Nanobody variants against a gammaproteobacterial phosphoesterase

Target phosphoesterase sequence: MKVGVISDTHGLLRPEAIAALQGCAQIIHAGDIGSQDIVEQLTAIAPLHIVRGNNDMDADWATPIADHLRFDIDGWQVLLVHDIADVPALVDDNVKLVVTGHSHKPLIDWRGDTLYLNPGSAGRRRFKLPVTLAILEMNSDAIEPSLVQLVD

Starting nanobody (VHH) sequence: EVQLVESGGGVVQPGGSLRLSCAASGFTLSTFISYWYRQAAGIERELIARIIYDGSTSYVDSVKGRFTISRDNSENTMYLQMNSLRAEDTGLYYCAKLYLDSRTGLLSIIWGQGTLVTVSS

The two are predicted to dock like this:
Amino acid sequence: MKVGVISDTHGLLRPEAIAALQGCAQIIHAGDIGSQDIVEQLTAIAPLHIVRGNNDMDADWATPIADHLRFDIDGWQVLLVHDIADVPALVDDNVKLVVTGHSHKPLIDWRGDTLYLNPGSAGRRRFKLPVTLAILEMNSDAIEPSLVQLVD
Amino acid sequence: EVQLVESGGGVVQPGGSLRLSCAASGFTLSTFISYWYRQAAGIERELIARIIYDGSTSYVDSVKGRFTISRDNSENTMYLQMNSLRAEDTGLYYCAKLYLDSRTGLLSIIWGQGTLVTVSS
Repeated sequence: MKVGVISDTHGLLRPEAIAALQGCAQIIHAGDIGSQDIVEQLTAIAPLHIVRGNNDMDADWATPIADHLRFDIDGWQVLLVHDIADVPALVDDNVKLVVTGHSHKPLIDWRGDTLYLNPGSAGRRRFKLPVTLAILEMNSDAIEPSLVQLVD
Repeated sequence: EVQLVESGGGVVQPGGSLRLSCAASGFTLSTFISYWYRQAAGIERELIARIIYDGSTSYVDSVKGRFTISRDNSENTMYLQMNSLRAEDTGLYYCAKLYLDSRTGLLSIIWGQGTLVTVSS
């Protein structure tokens, strides 16, 4: 199954991101969403797991959205938290995927059997950082992450 | 446990008015986005109106100026005021809501069961 992972949109959902997310069975947004319209647009593509980032805390529409989540996709336990600094140093052995954002720096990092993933920022470019999201190809046997560059 | 229940449908003559209600239970309507859809026989369900968290509204062109979506947060209820009704407005009317399951963090659209509106002379 295809799972889209996007973060740090900061009020901008690029047409390139919408195109890249087509056909996803689920989408994960790791926070700093920036507007309720982005929540609507992403949910129109697929069911959405979503957390707040530091820039969403003052938004009334974001109040019901959690700061961190633990959930299951296709038998894989996922921890979703905007800032990696808030991830416990010792993650439960059952967690196989840790998704974060905040830094705007893409990361695919296997720590033992657990994948640590930051999709990067899909929003406005900041200096020399790439503008990206991630796609996970998931089945009961494996997670295959890839980064997708949205703009040059 | 979470439900949307529509009411207020019925039979009305062309040019008449109806007010539909959508009562929410198990969650708060004022967050995110709420919708009205309709479905005529043999046609796919069509979005006709939406209201977002700040009260802003939008409508499909065919109902603009005739229908008004509104929300009463104290009663946790959404409404569709339908004026100047036409035969082509006949159909099953559904309310819908972007709903967050706080246990799983999954955001999805939930649907009411629909209320029938018939416009005939």

The site on the target spans a helix bearing Gln36, Asp37, Val39, Glu40 and Thr43, a mostly strand segment from Pro47 to Ile50, and a largely nonpolar patch around Trp61, Pro64 and Ile65. Residues are numbered sequentially along each chain, not by an antibody scheme, and all mutations are in the binder. Structures and outcomes alike are computed rather than measured, so real binding may differ.

Leu98Thr changes a CDR3 leucine that rests against the target's Thr43. This variant is predicted to underperform the parent sequence, the best design so far, in binding the target. It cannot be placed reliably on the target, so its contacts are unknown. The shorter, more polar threonine may cover the helix less well.

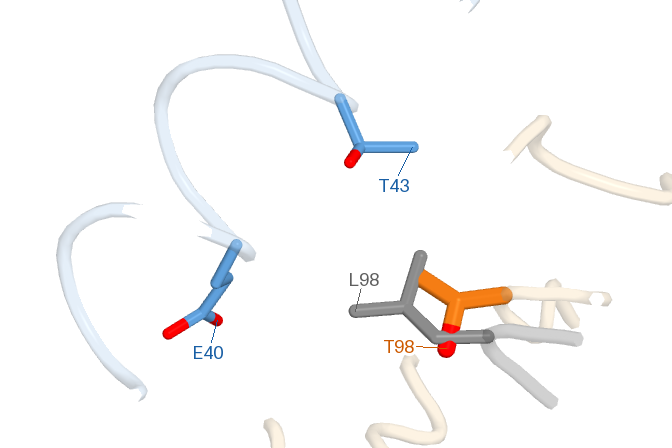
Leu98Thr beside target Glu40 and Thr43, with the old side chain in gray, the new one in orange and target residues in blue. The close-ups each come from a single predicted structure, whose polar contacts are dashed; the text follows the consensus of the predictions, so the two can differ.

Leu100Val+Gly105Glu alters two CDR3 positions: Leu100 lies against the target's Pro64, and Gly105 only grazes its Leu48, His49, Ile50 and Leu69. When the pair is introduced into the parent sequence, predicted binding is weakened. No dependable pose emerges. Valine may fall short of the proline, or glutamate may not fit where glycine does, but the two effects cannot be separated.

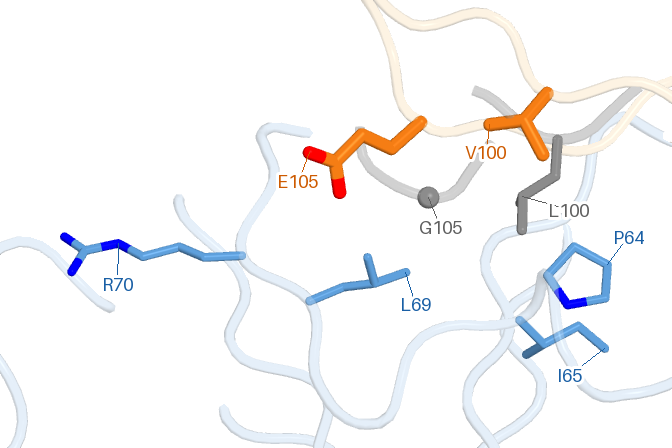
Leu100Val+Gly105Glu with target Pro64, Ile65, Leu69 and Arg70.

Leu107Met replaces a CDR3 leucine that packs against the target's Leu48 and shares a backbone hydrogen bond with it. Predicted binding after this mutation is greatly improved, and the variant becomes the parent sequence. Met107 keeps the hydrogen bond, while its side chain meets target Val39, Ile50 and Ile65. Longer and unbranched, methionine probably reaches further into the hydrophobic surface between helix and strand.

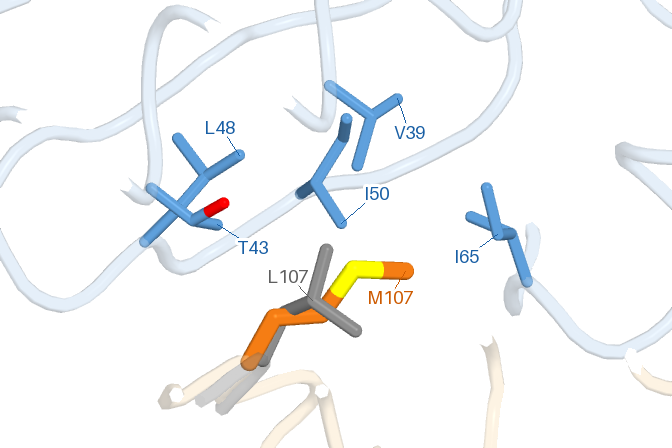
Leu107Met among target Val39, Thr43, Leu48, Ile50 and Ile65.

Tyr53Phe+Ser102Leu involves CDR2 and CDR3. In the parent sequence, Tyr53 hydrogen-bonds to the backbone of target Asp60 and leans on Trp61 and Pro64, while Ser102 just brushes target Leu69. The variant is expected to outperform the parent sequence, and both mutations are carried forward. Phe53 keeps the packing without the hydrogen bond, and Leu102 makes only marginal contact with target Pro64. The tyrosine hydroxyl therefore seems dispensable, although neither mutation can be credited alone.

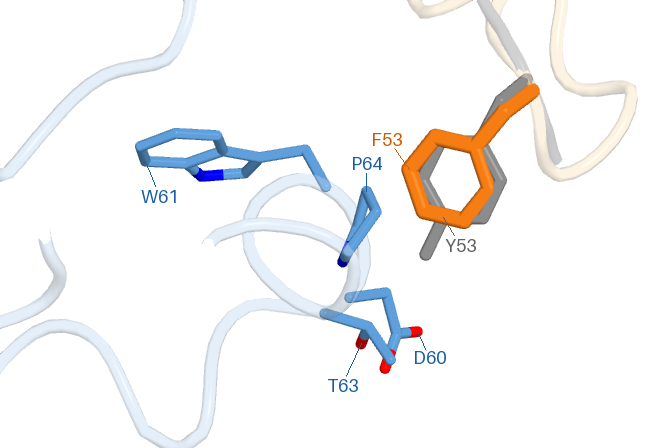
Tyr53Phe with target Asp60, Trp61, Thr63 and Pro64.

Phe53Ile exchanges the ring lying on target Trp61 and Pro64 for a branched aliphatic group. When it is introduced, modelled binding weakens, so Phe53 stays. Isoleucine touches the same two residues, and the contacts alone do not explain the loss. A flat aromatic ring may fit tryptophan and proline more closely.

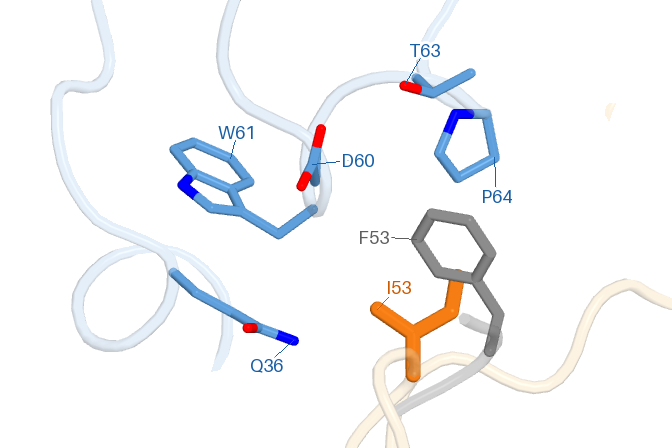
Phe53Ile with target Gln36, Asp60, Trp61, Thr63 and Pro64.

Thr104Met changes a CDR3 residue that contacts target Phe71 and hydrogen-bonds through its backbone to target His49. Computed binding after the mutation is reduced. Met104 only skims those residues and the hydrogen bond is gone, although the binder's Phe53 gains contact with target Asp60 and Thr63. The longer side chain may nudge this part of the loop away from the surface.

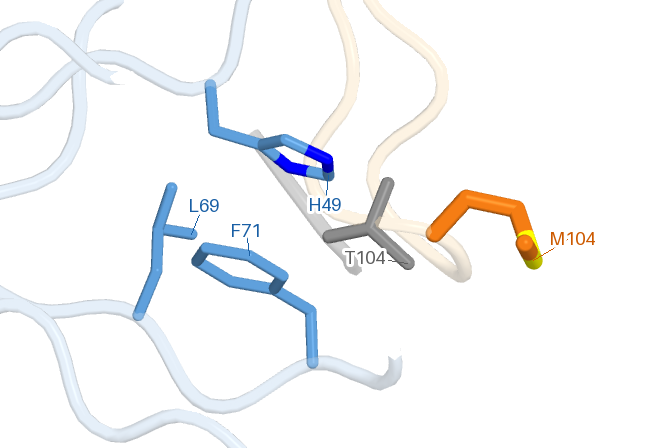
Thr104Met near target His49, Leu69 and Phe71.

Ser108Thr adds a methyl group to a CDR3 serine with no consistent target contact. The variant is predicted to bind better than the parent sequence and takes its place. Thr108 now sits against target Pro47. Elsewhere, binder Phe53 trades target Pro64 for Asp60, Leu98 gains target Glu40, Met107 gains target Leu48, and Thr104 loses its hold on target His49 and Phe71. Threonine may help by covering the proline and by favoring an extended backbone beside the target strand.

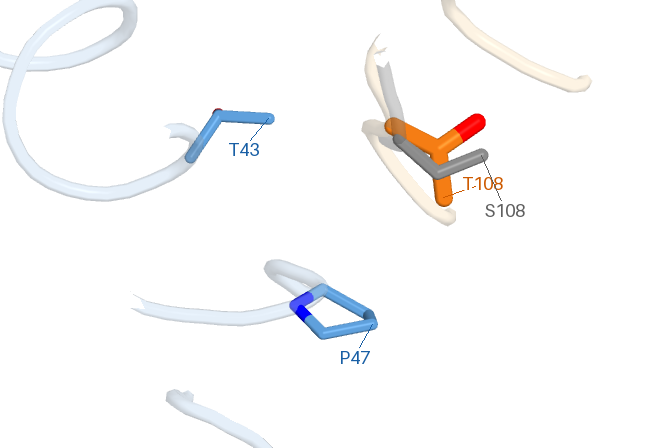
Ser108Thr beside target Thr43 and Pro47.

Ile109Pro replaces the next CDR3 residue, which touches target Thr43. When it is introduced into the parent sequence, predicted binding is much weaker, and the complex has no well-defined arrangement. Proline restricts the backbone and removes its amide hydrogen, which could distort the stretch of CDR3 that pairs with the target.

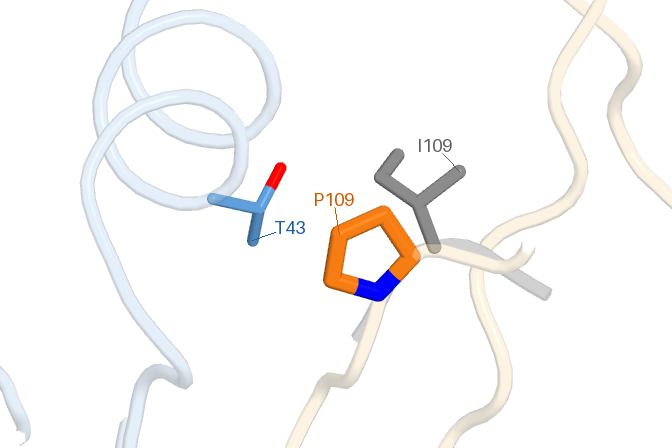
Ile109Pro next to target Thr43.

Phe32Leu+Met107Leu changes the CDR1 ring that covers target Trp61, Pro64 and Ile65, along with the methionine lying against target Val39 and Leu48. Expected binding after these mutations is reduced. Leu32 retains only target Pro64. Leu107 keeps the backbone hydrogen bond and touches target Leu48 and Ile50, but misses Val39. The binder's Leu98 and Leu100 also lose target Glu40 and Ile65, respectively. Both new leucines plausibly lack the reach of the residues they replace, though their shares of the loss are unknown.

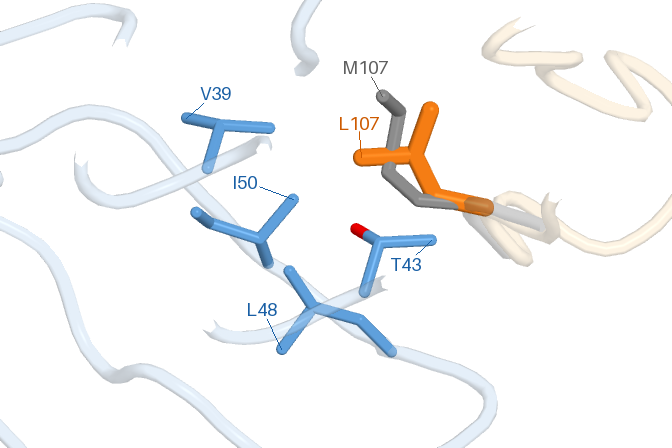
Met107Leu with target Val39, Thr43, Leu48 and Ile50.

Phe32Gly removes the side chain over target Trp61, Pro64 and Ile65. This variant is predicted to underperform the parent sequence by a wide margin. Gly32 makes no lasting contact, binder Ile33 and Leu98 lose target Glu40, and Phe53 loses target Trp61, while Ile109 picks up target Ala44. The spread of these losses suggests that the ring also helps seat its neighbors.

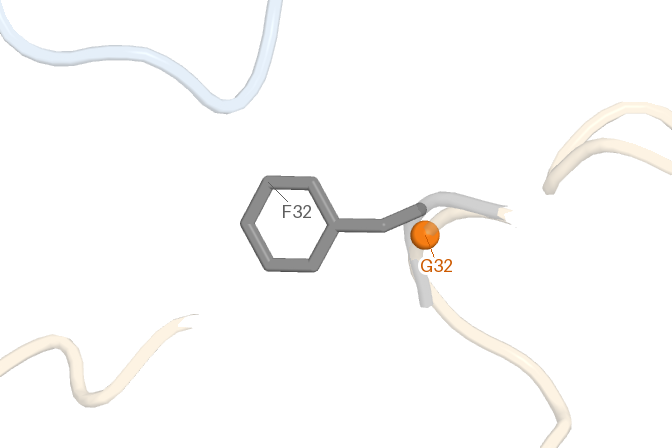
Phe32Gly, with the parent binder superimposed on the variant's pose.

Phe32Trp+Thr104Ser enlarges the ring on that same patch and trims a threonine now only loosely touching target His49, Leu69 and Phe71. When both are introduced, modelled binding falls sharply. Trp32 keeps the phenylalanine's partners and adds target Gln36 and Val39, Met107 adds target Thr43, and Ser104 remains peripheral. The contacts do not account for this result. Tryptophan may be too bulky for the space, but a cost from the serine cannot be excluded.

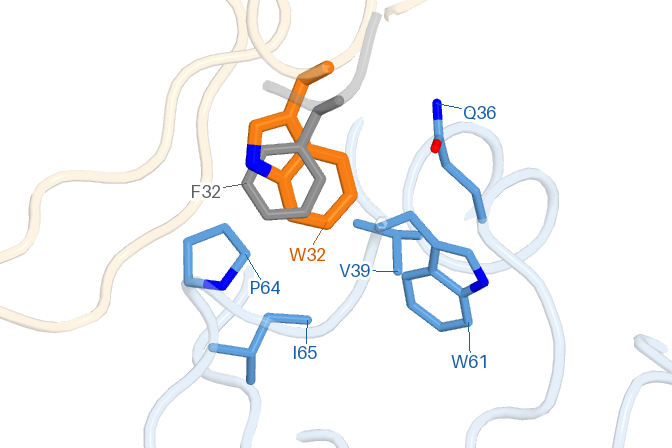
Phe32Trp among target Gln36, Val39, Trp61, Pro64 and Ile65.

Ile33Val+Leu106Asp alters a CDR1 isoleucine resting on target Gln36 and Glu40 and a CDR3 leucine lying across target Pro47, Leu48 and His49. Predicted binding after the pair is greatly reduced, with no trustworthy pose to inspect. Placing a charge where leucine shields the strand is probably costly, and the shorter valine may contribute too.

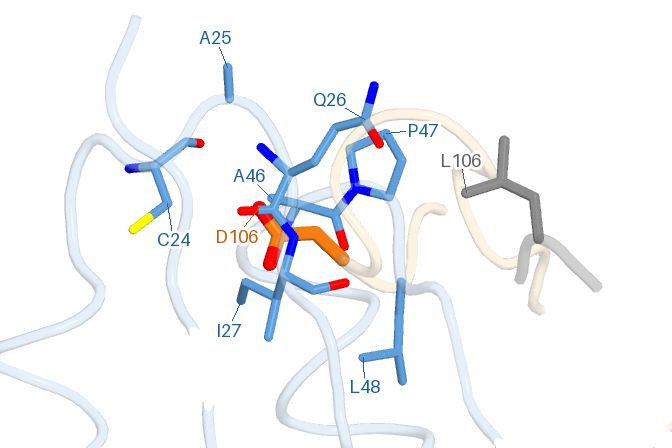
Leu106Asp, with the variant superimposed on the parent's pose, near target Cys24, Ala25, Gln26, Ile27, Ala46, Pro47 and Leu48.

Phe53Asp puts a carboxylate in place of the ring that meets target Asp60 and Trp61. The variant is expected to bind far more weakly than the parent sequence. Asp53 has no stable partner and Leu98 loses target Glu40, although Thr104 regains its hydrogen bond to target His49 and Met107 reaches target Ile65. Aspartate gives up the aromatic packing and may also be repelled by the target's Asp60.

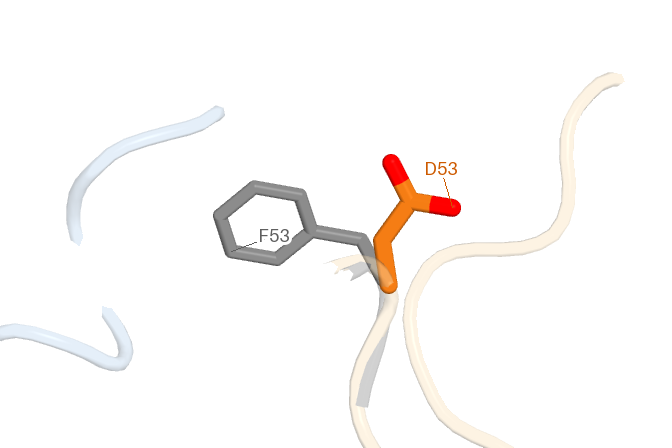
Phe53Asp, with the parent binder superimposed on the variant's pose.

Leu98Lys places a positive charge where leucine packs against target Glu40 and Thr43. When it is introduced, computed binding is greatly weakened, and the binder's placement becomes uncertain. A salt bridge might seem possible, but that glutamate already has binder Tyr35 and Arg50 as partners. Together with Leu98Thr, this suggests that the position needs nonpolar bulk.

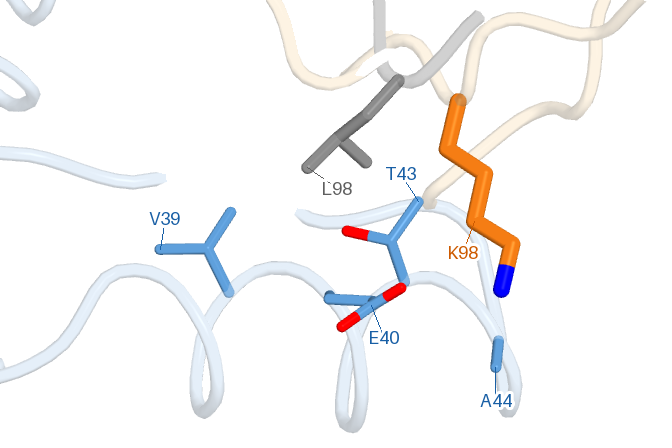
Leu98Lys, with the variant superimposed on the parent's pose, near target Val39, Glu40, Thr43 and Ala44.

Arg50Ser replaces the CDR2 arginine that forms salt bridges with target Asp37 and Glu40. Predicted binding after this mutation is reduced. Ser50 does not engage the target, binder Tyr35 loses its hydrogen bond and packing with target Glu40, and Ile33 loses target Gln36, while Ile109 gains target Ala44. Arginine likely both offsets the helix's negative charge and holds CDR1 against it.

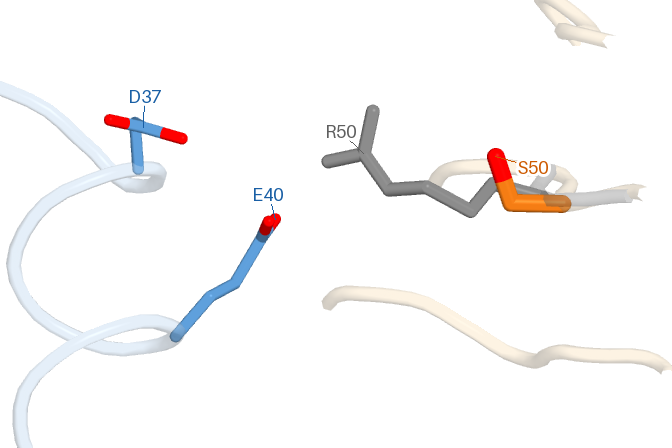
Arg50Ser opposite target Asp37 and Glu40.

Thr31Val+Met107Pro changes a CDR1 threonine touching target Pro64 and the methionine that contacts target Val39 and Leu48 and pairs with the latter's backbone. The variant is predicted to fall far short of the parent sequence in binding, and no reliable complex is obtained. Proline cannot donate a backbone hydrogen bond and lacks methionine's reach, making it the likelier cause, but Thr31Val is not tested alone.

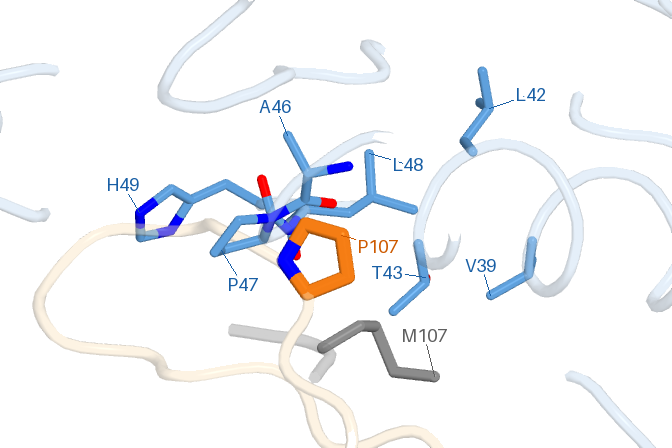
Met107Pro, with the variant superimposed on the parent's pose, near target Val39, Leu42, Thr43, Ala46, Pro47, Leu48 and His49.

The best design overall carries Tyr53Phe+Ser102Leu+Leu107Met+Ser108Thr. It is predicted to bind far better than the starting nanobody, and its interface is modelled with confidence.

Final sequence: EVQLVESGGGVVQPGGSLRLSCAASGFTLSTFISYWYRQAAGIERELIARIIFDGSTSYVDSVKGRFTISRDNSENTMYLQMNSLRAEDTGLYYCAKLYLDLRTGLMTIIWGQGTLVTVSS

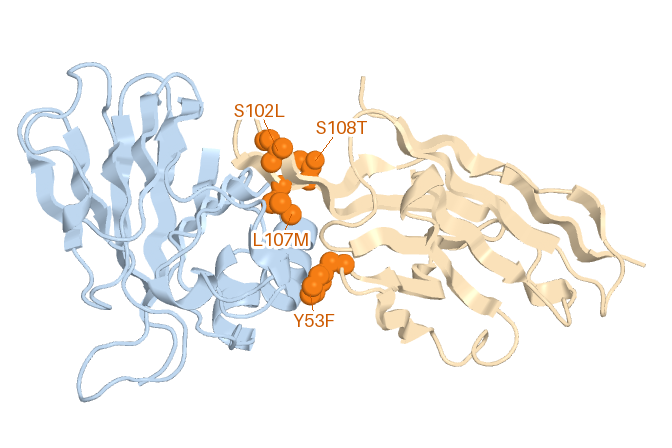
The final complex, with the target in pale blue, the binder in pale orange and side chains that differ from the start as orange spheres.

Against this target, the predictions favor a CDR3 that pairs its backbone with target Leu48 and surrounds that bond with mostly nonpolar packing. On the binder, that means a long, flexible methionine at 107, threonine at 108 against target Pro47, leucines at 98, 100 and 106, and isoleucine at 109. At the patch around target Trp61, they favor phenylalanines at binder positions 32 and 53. At the acidic helix, they favor binder Arg50 bridging target Asp37 and Glu40, supported by a hydrogen bond from binder Tyr35 and packing from Ile33.

The predictions argue against stripping the binder's side chain at 32 or 50, giving up the ring at 53, or placing polar or charged residues at 98, methionine at 104 or proline at 109. Tryptophan at 32, aspartate at 106 and proline at 107 also look unfavorable, though each appears only alongside another mutation.